Biochemist: The target is cytochrome c oxidase subunit 2 from Acidobacteriota.

Target sequence: MAPLRYVYVLCLAVISMGQAAPAPPPGQPPPGAPTRRIVRISAERFVFFPSRITILAGEEVEFRIKSDDTSHGFRVVGGDVNIAIPKRGKGEATVVVRLQDTGRYRFECSRMCGAGHNFMRGELIVREADGRSTP

Starting minibinder: DNLEDYSEAERRTARMYAEAFSFYLAAGEINREEIAEFLKAAAEKAVEKGLHRLARKFAELEEKFRKGDKTALRELVRFFSRALNQ

Predicted complex (target, then binder):
């Protein structure tokens, strides 16, 4: 029973002299390196969209979270993820999530954003890689 | 209301808010003021997005909650259930 503290920020060292282009530099990782799935989330008072997300156990997923209004938070209940989402126009929050244990995990806004704050919830469903449903 | 009278963008937006509401209900605490504030924010966002029928629906429901209309919750649940089932 591994603790969820193994959710980690995957910081690939980009060894780059003069790398300024949005495209990856020459010398990309060898064929067969894991490719991270990107999931974009928008936050606004008082909703995350999408609010239900399915990932696979062991999958590395990069969440990119942008606000359409005030600052918000993004916390996975029972996990190590708790990050601030900057207000509209100040960028986006990025976090890499990898969960080994199947099940349903709740996510929520972790910064008070108004009287409807309690509506800002969602589900992160972790399934077996072979497509089996969670128990 | 008949959801066929709403645009695809309005129906998609309504489903988004219906999902948020379903998670709220599952938490087991119903607070009429929180629902009114949720609907107010939803109406404001719908206006910003040019979703005028949806904005009007949310504003009408918000007003019913603030007036203490006892049917408001049932009406909201019916509207969101239709949005989830399309």
């Amino acid at each position: 029973m591994a603790p969820l503290r193994y959710v980690y920020v995957l910081c690939l060292a980009v060894i780059s002299m003069g790398q300024a282009a949005p495209a990856p530099p020459p010398g990309q990782p060898p064929p067969g390196a894991p490719t991270r799935r990107i999931v974009r989330i928008s936050a606004e008072r008082f909703v995350f969209f999408p609010s239900r997300i399915t990932i696979l156990a062991g999958e590395e997923v990069e969440f990119r979270i942008k606000s359409d209004d005030t600052s918000h938070g993004f916390r996975v209940v029972g996990g190590d993820v708790n990050i601030a989402i900057p207000k509209r126009g100040k960028g986006e929050a990025t976090v890499v999530v990898r969960l080994q244990d199947t099940g349903r995990y709740r996510f929520e806004c972790s910064r008070m954003c108004g009287a409807g704050h309690n509506f800002m919830r969602g589900e992160l469903i972790v399934r077996e890689a072979d497509g089996r449903s969670t128990p | 209301d008949n959801l066929e009278d709403y645009s695809e963008a309005e129906r998609r937006t309504a489903r988004m808010y219906a999902e948020a509401f379903s998670f709220y209900l599952a938490a087991g605490e119903i607070n009429r003021e929180e629902i009114a504030e949720f609907l107010k924010a939803a109406a404001e966002k719908a206006v910003e997005k040019g979703l005028h029928r949806l904005a009007r629906k949310f504003a009408e429901l918000e007003e019913k909650f603030r007036k203490g209309d006892k049917t408001a919750l049932r009406e909201l649940v019916r509207f969101f259930s239709r949005a989830l089932n399309q």

All structures and outcomes here are computed predictions, with no binding measurements behind them.

What do the binder mutations F23->E and A41->W do?

Structural biologist: Together they are predicted to be strongly deleterious. In binder helix 1, F23 lies against target S51, R52 and R121 through E123. Glutamate forms salt bridges with target R52 and R106, but covers less of that patch and approaches the negative E123. In helix 2, tryptophan at 41 keeps target F46 and trades R45 for E44 and V47. Lost aromatic packing or added bulk could be responsible.

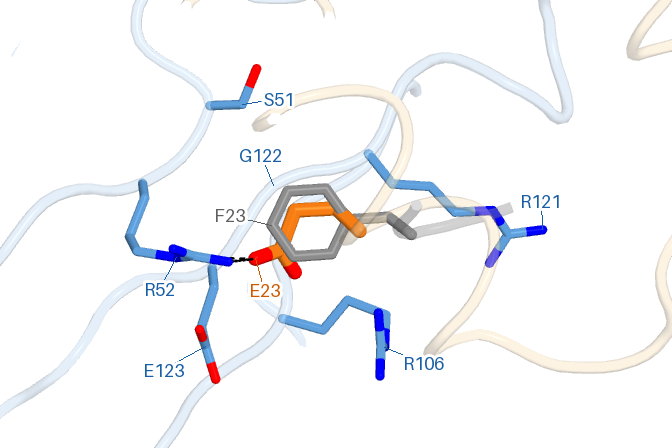
F23->E near target S51, R52, R106 and R121 through E123, with the old side chain gray, the new one orange and target residues blue. Dashes in these pictures mark polar contacts in a single prediction; the text counts only contacts that most of the models share.

Biochemist: What about E34->M with E37->M?

Structural biologist: That mutant is predicted to be deleterious. In binder helix 2, position 34 exchanges a hydrogen bond to target N118 for packing against N118 and F119, while 37 stays against target A115. Nonpolar contact may be a poor substitute for that bond.

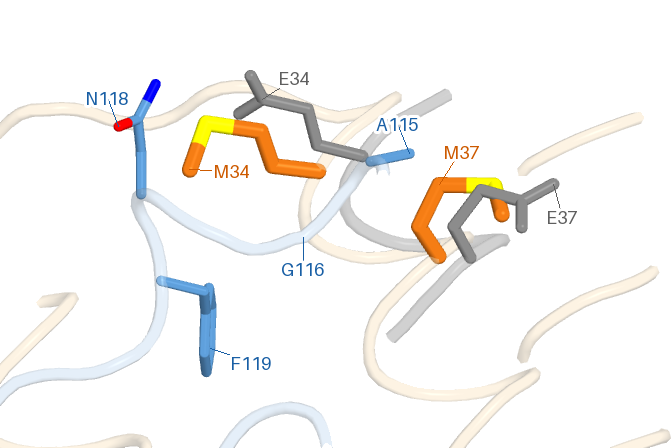
E34->M and E37->M beside target A115, G116, N118 and F119.

Biochemist: And E34->D with E37->F, at the same positions?

Structural biologist: The prediction is again deleterious. Aspartate keeps the charge at 34 but only grazes target N118, probably being too short for the hydrogen bond. Phenylalanine at 37 meets target A115, as glutamate does.

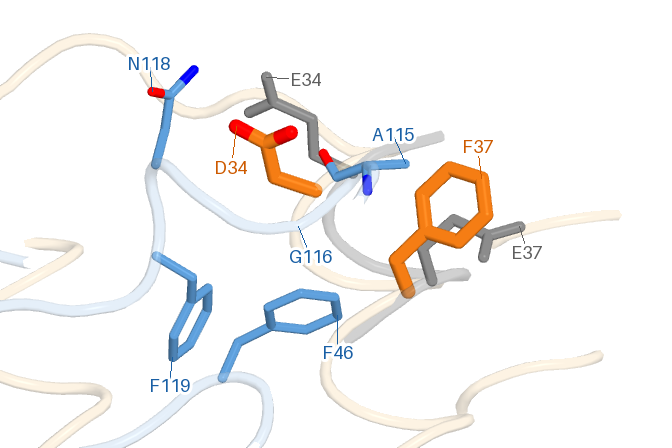
E34->D and E37->F with target F46, A115, N118 and F119.

Biochemist: How does E29->H with K49->R fare?

Structural biologist: It is predicted to be beneficial and becomes the best design so far, so both mutations carry forward. Binder loop position 29, previously without a stable partner, now brushes target R121. Arginine at 49, in helix 2, preserves the salt bridge to target E44, and binder A27 gains contact with target R121. Arginine's broad charged group may suit the carboxylate, but neither mutation can be credited alone.

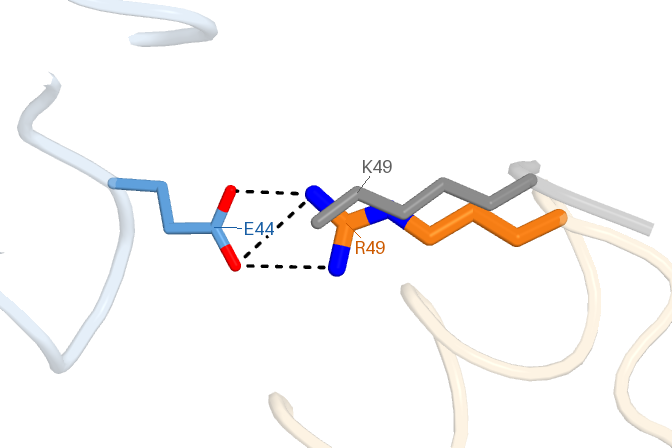
K49->R beside target E44.

Biochemist: What happens with F21->I and E37->Y?

Structural biologist: Relative to the new best design so far, they are predicted to be deleterious. Binder F21, in helix 1, rests against target F119, which isoleucine hardly reaches. Tyrosine at 37 simply keeps the contact with target A115. Losing the ring-to-ring packing is a plausible cost.

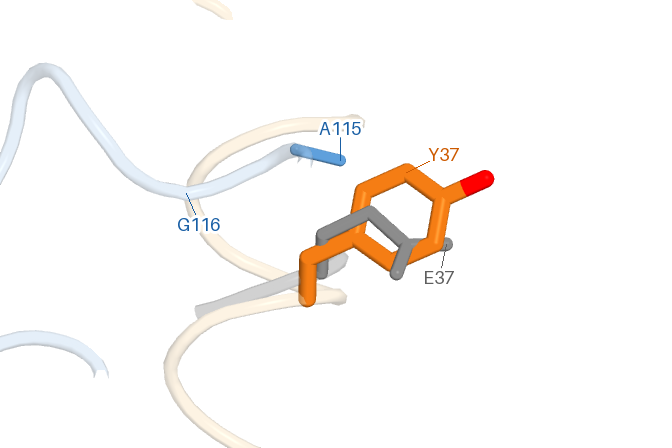
E37->Y near target A115 and G116.

Biochemist: Suppose the mutations are F23->S and R49->K?

Structural biologist: A deleterious effect is predicted. Serine at 23 hydrogen-bonds to target S51 but gives up the ring's broad coverage, and lysine at 49 now scarcely meets target E44. Binder E19 also loses its links to target S51 and R52. The new hydrogen bonds apparently cannot compensate.

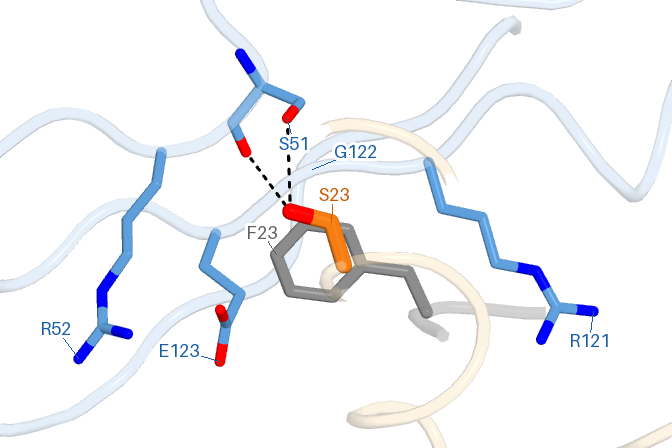
F23->S with target S51, R52 and R121 through E123.

Biochemist: And if F23->S comes with E19->F?

Structural biologist: This pairing is also predicted to be deleterious. Binder E19, in helix 1, has a hydrogen bond to target S51 and a salt bridge to R52; phenylalanine can only lean on that arginine. Serine at 23 retains just target R121 and G122. A ring at 19 does not seem to replace one at 23.

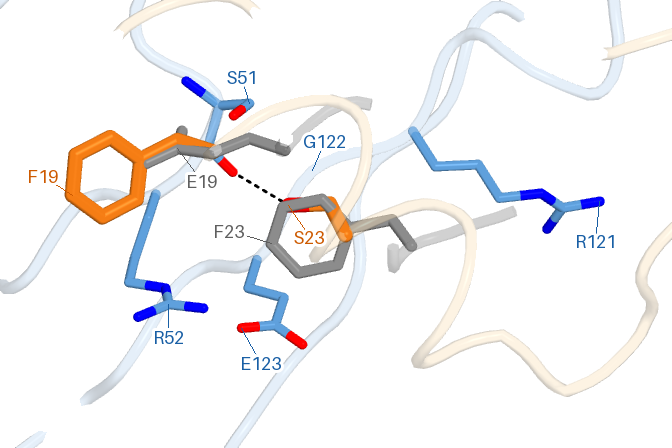
F23->S and E19->F near target S51, R52 and R121 through E123.

Biochemist: What comes of M16->S with F23->N?

Structural biologist: The mutant is predicted to be deleterious. Binder M16, in helix 1, spans target V47 and F49, whereas serine reaches only F49. Asparagine at 23 hydrogen-bonds to target S51 but leaves the rest of the patch. These target strands appear to favor larger nonpolar side chains.

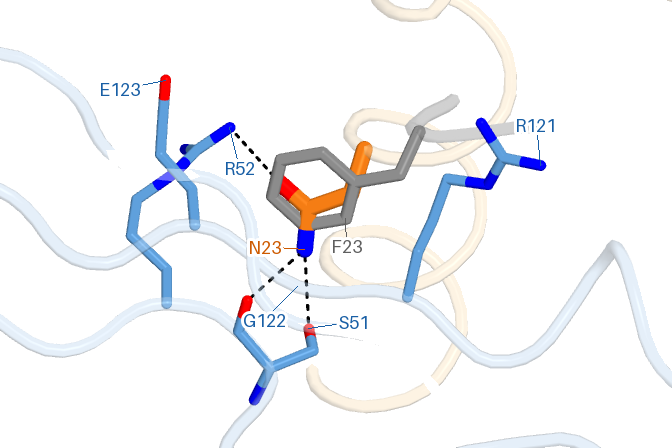
F23->N beside target S51, R52 and R121 through E123.

Biochemist: How about M16->Y and E19->Q?

Structural biologist: Their predicted effect is deleterious. Tyrosine at 16 also touches target F49 without V47, so size alone may not reproduce methionine's flexible reach. Glutamine at 19 keeps the hydrogen bond to target S51 but, being uncharged, loses the salt bridge to R52.

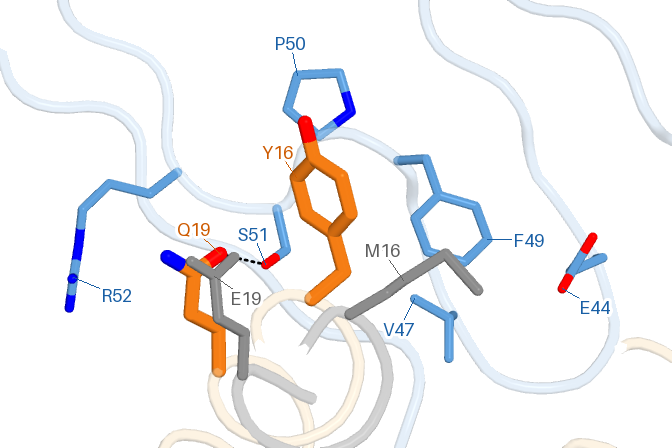
E19->Q and M16->Y with target V47, F49, S51 and R52.

Biochemist: And M16->L with E19->Y?

Structural biologist: Those are predicted to be strongly deleterious. Leucine at 16, though hydrophobic, misses target V47 too. Tyrosine at 19 rests on target R52 and makes neither of glutamate's polar links. The contacts do not explain why this penalty is so large.

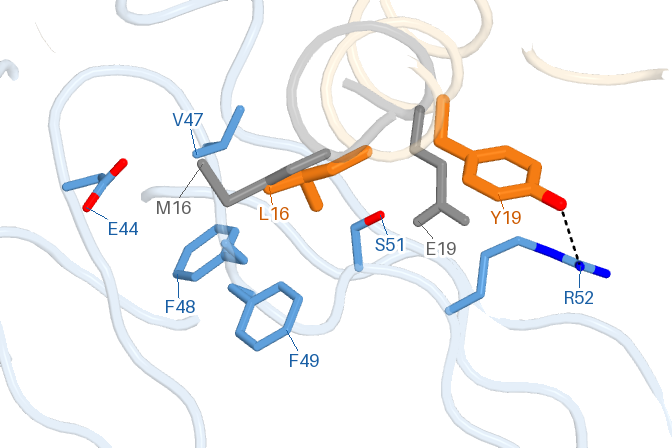
M16->L and E19->Y near target V47, F49, S51 and R52.

Biochemist: What if E19->Y is paired with E34->G?

Structural biologist: The prediction is strongly deleterious. Tyrosine at 19 only skims target S51 and R52, glycine at 34 loses the hydrogen bond to target N118, and the binder shifts position. Removing polar anchors from both helices may explain this, and glycine could also loosen helix 2.

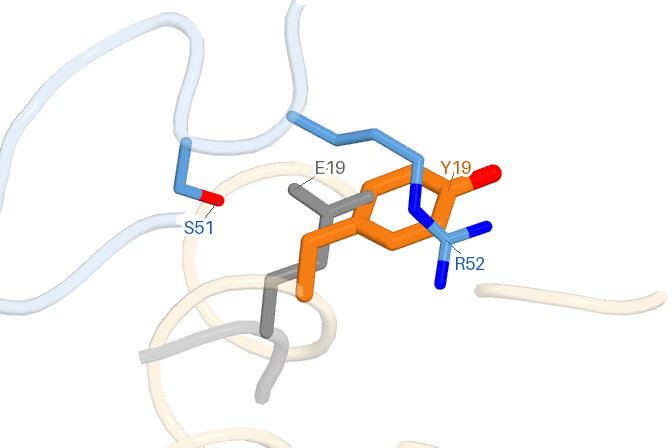
E19->Y beside target S51 and R52.

Biochemist: Where does E19->Q with Y24->L land?

Structural biologist: It is predicted to be highly deleterious. Binder Y24, in helix 1, covers target N118 and F119; leucine keeps F119 but swaps N118 for R121. Glutamine at 19 now has little contact with target S51, and binder M16 and A20 both leave target V47. The disturbance seems to spread along the helix.

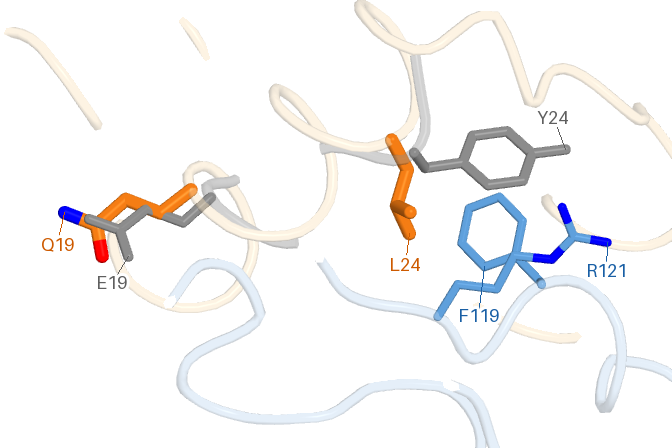
Y24->L and E19->Q with target F119 and R121, the old binder superimposed on the new pose.

Biochemist: What do E37->I and R49->P do?

Structural biologist: They are predicted to be severely deleterious. Isoleucine at 37 adds contact with target F46, but proline at 49 removes the salt bridge to target E44, and the binder moves on the target. Proline lacks a backbone amide hydrogen, so it may also disrupt helix 2.

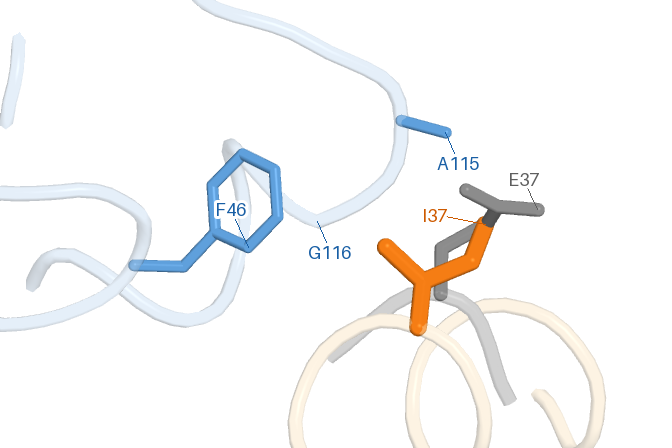
E37->I near target F46, A115 and G116.

Biochemist: And E34->D combined with F38->Y?

Structural biologist: A strongly deleterious effect is predicted. Aspartate at 34 again misses the hydrogen bond to target N118, settling against F119. Binder F38, in helix 2, contacts target F119, and tyrosine adds target F46. Its hydroxyl may be costly to bury between those rings, though this mutant does not isolate it.

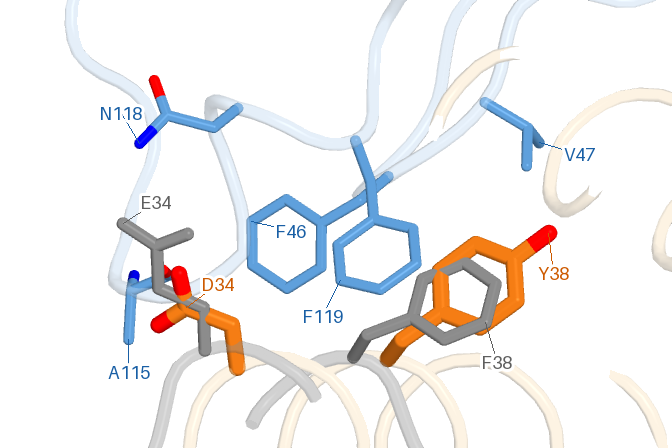
E34->D and F38->Y with target F46, V47, A115, N118 and F119.

Biochemist: What about A20->S with K67->R?

Structural biologist: This mutant is predicted to be beneficial, and both mutations enter the best design so far. In helix 1, serine at 20 keeps alanine's contact with target V47 and adds hydrogen bonds to the backbones of target F46 and F119. Binder position 67, in helix 3, has no lasting target contact either way, so serine is the likelier cause, though unproven. The gain comes despite binder E19 losing its salt bridge to target R52.

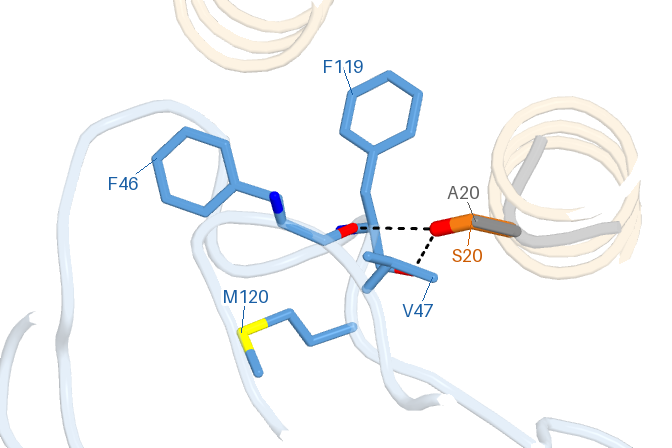
A20->S among target F46, V47, F119 and M120.

Biochemist: How do Y24->F and H29->E fare?

Structural biologist: They are predicted to be strongly deleterious. Without its hydroxyl, the ring at 24 keeps target F119 but loses N118. In the best design so far, binder H29 lies against target N118 and hydrogen-bonds to R121; glutamate holds neither, despite a charge that might attract the arginine. Binder A27 also leaves target R121, suggesting that this whole edge loosens.

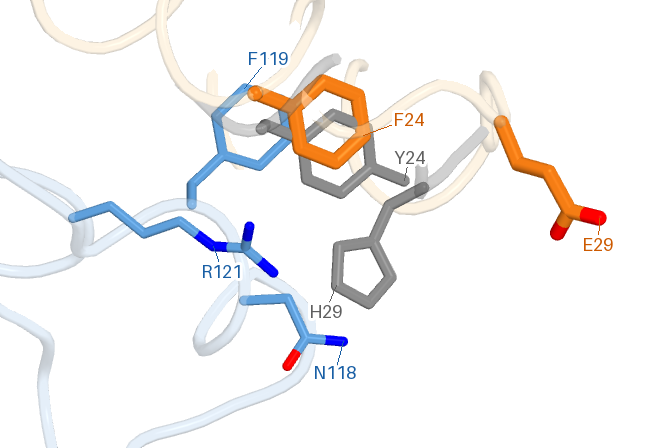
Y24->F and H29->E beside target N118, F119 and R121.

Biochemist: Which design is best overall?

Structural biologist: The one carrying A20->S, E29->H, K49->R and K67->R. Together these are predicted to be strongly beneficial relative to the start, and the interface is modelled with confidence.

Final sequence: DNLEDYSEAERRTARMYAESFSFYLAAGHINREEIAEFLKAAAEKAVERGLHRLARKFAELEEKFRRGDKTALRELVRFFSRALNQ

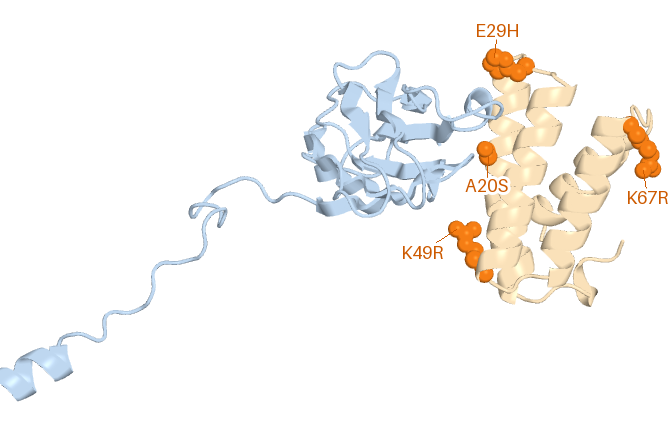
The final complex, with the target pale blue, the binder pale orange and side chains that differ from the start as orange spheres.

Biochemist: So what does this target want from a binder?

Structural biologist: The predictions favor a nonpolar core on two helices. Binder F21, Y24, I35 and F38 gather around target F119, an aromatic ring at 23 covers target S51, R52 and R121 through E123, and a flexible methionine at 16 spans target V47 and F49.

They also favor polar groups with suitable reach: a small hydroxyl at 20 for the target backbone, histidine at 29 for target N118 and R121, glutamates at 19 and 34 for target S51 and N118 respectively, and arginine at 49 for target E44.

They disfavor polar replacements at 23, rings at 19, shorter or nonpolar side chains at 34, and glycine or proline in helix 2, while hydrophobic replacements at 37 show no benefit. Because the mutations come in pairs, each single-position preference remains an inference.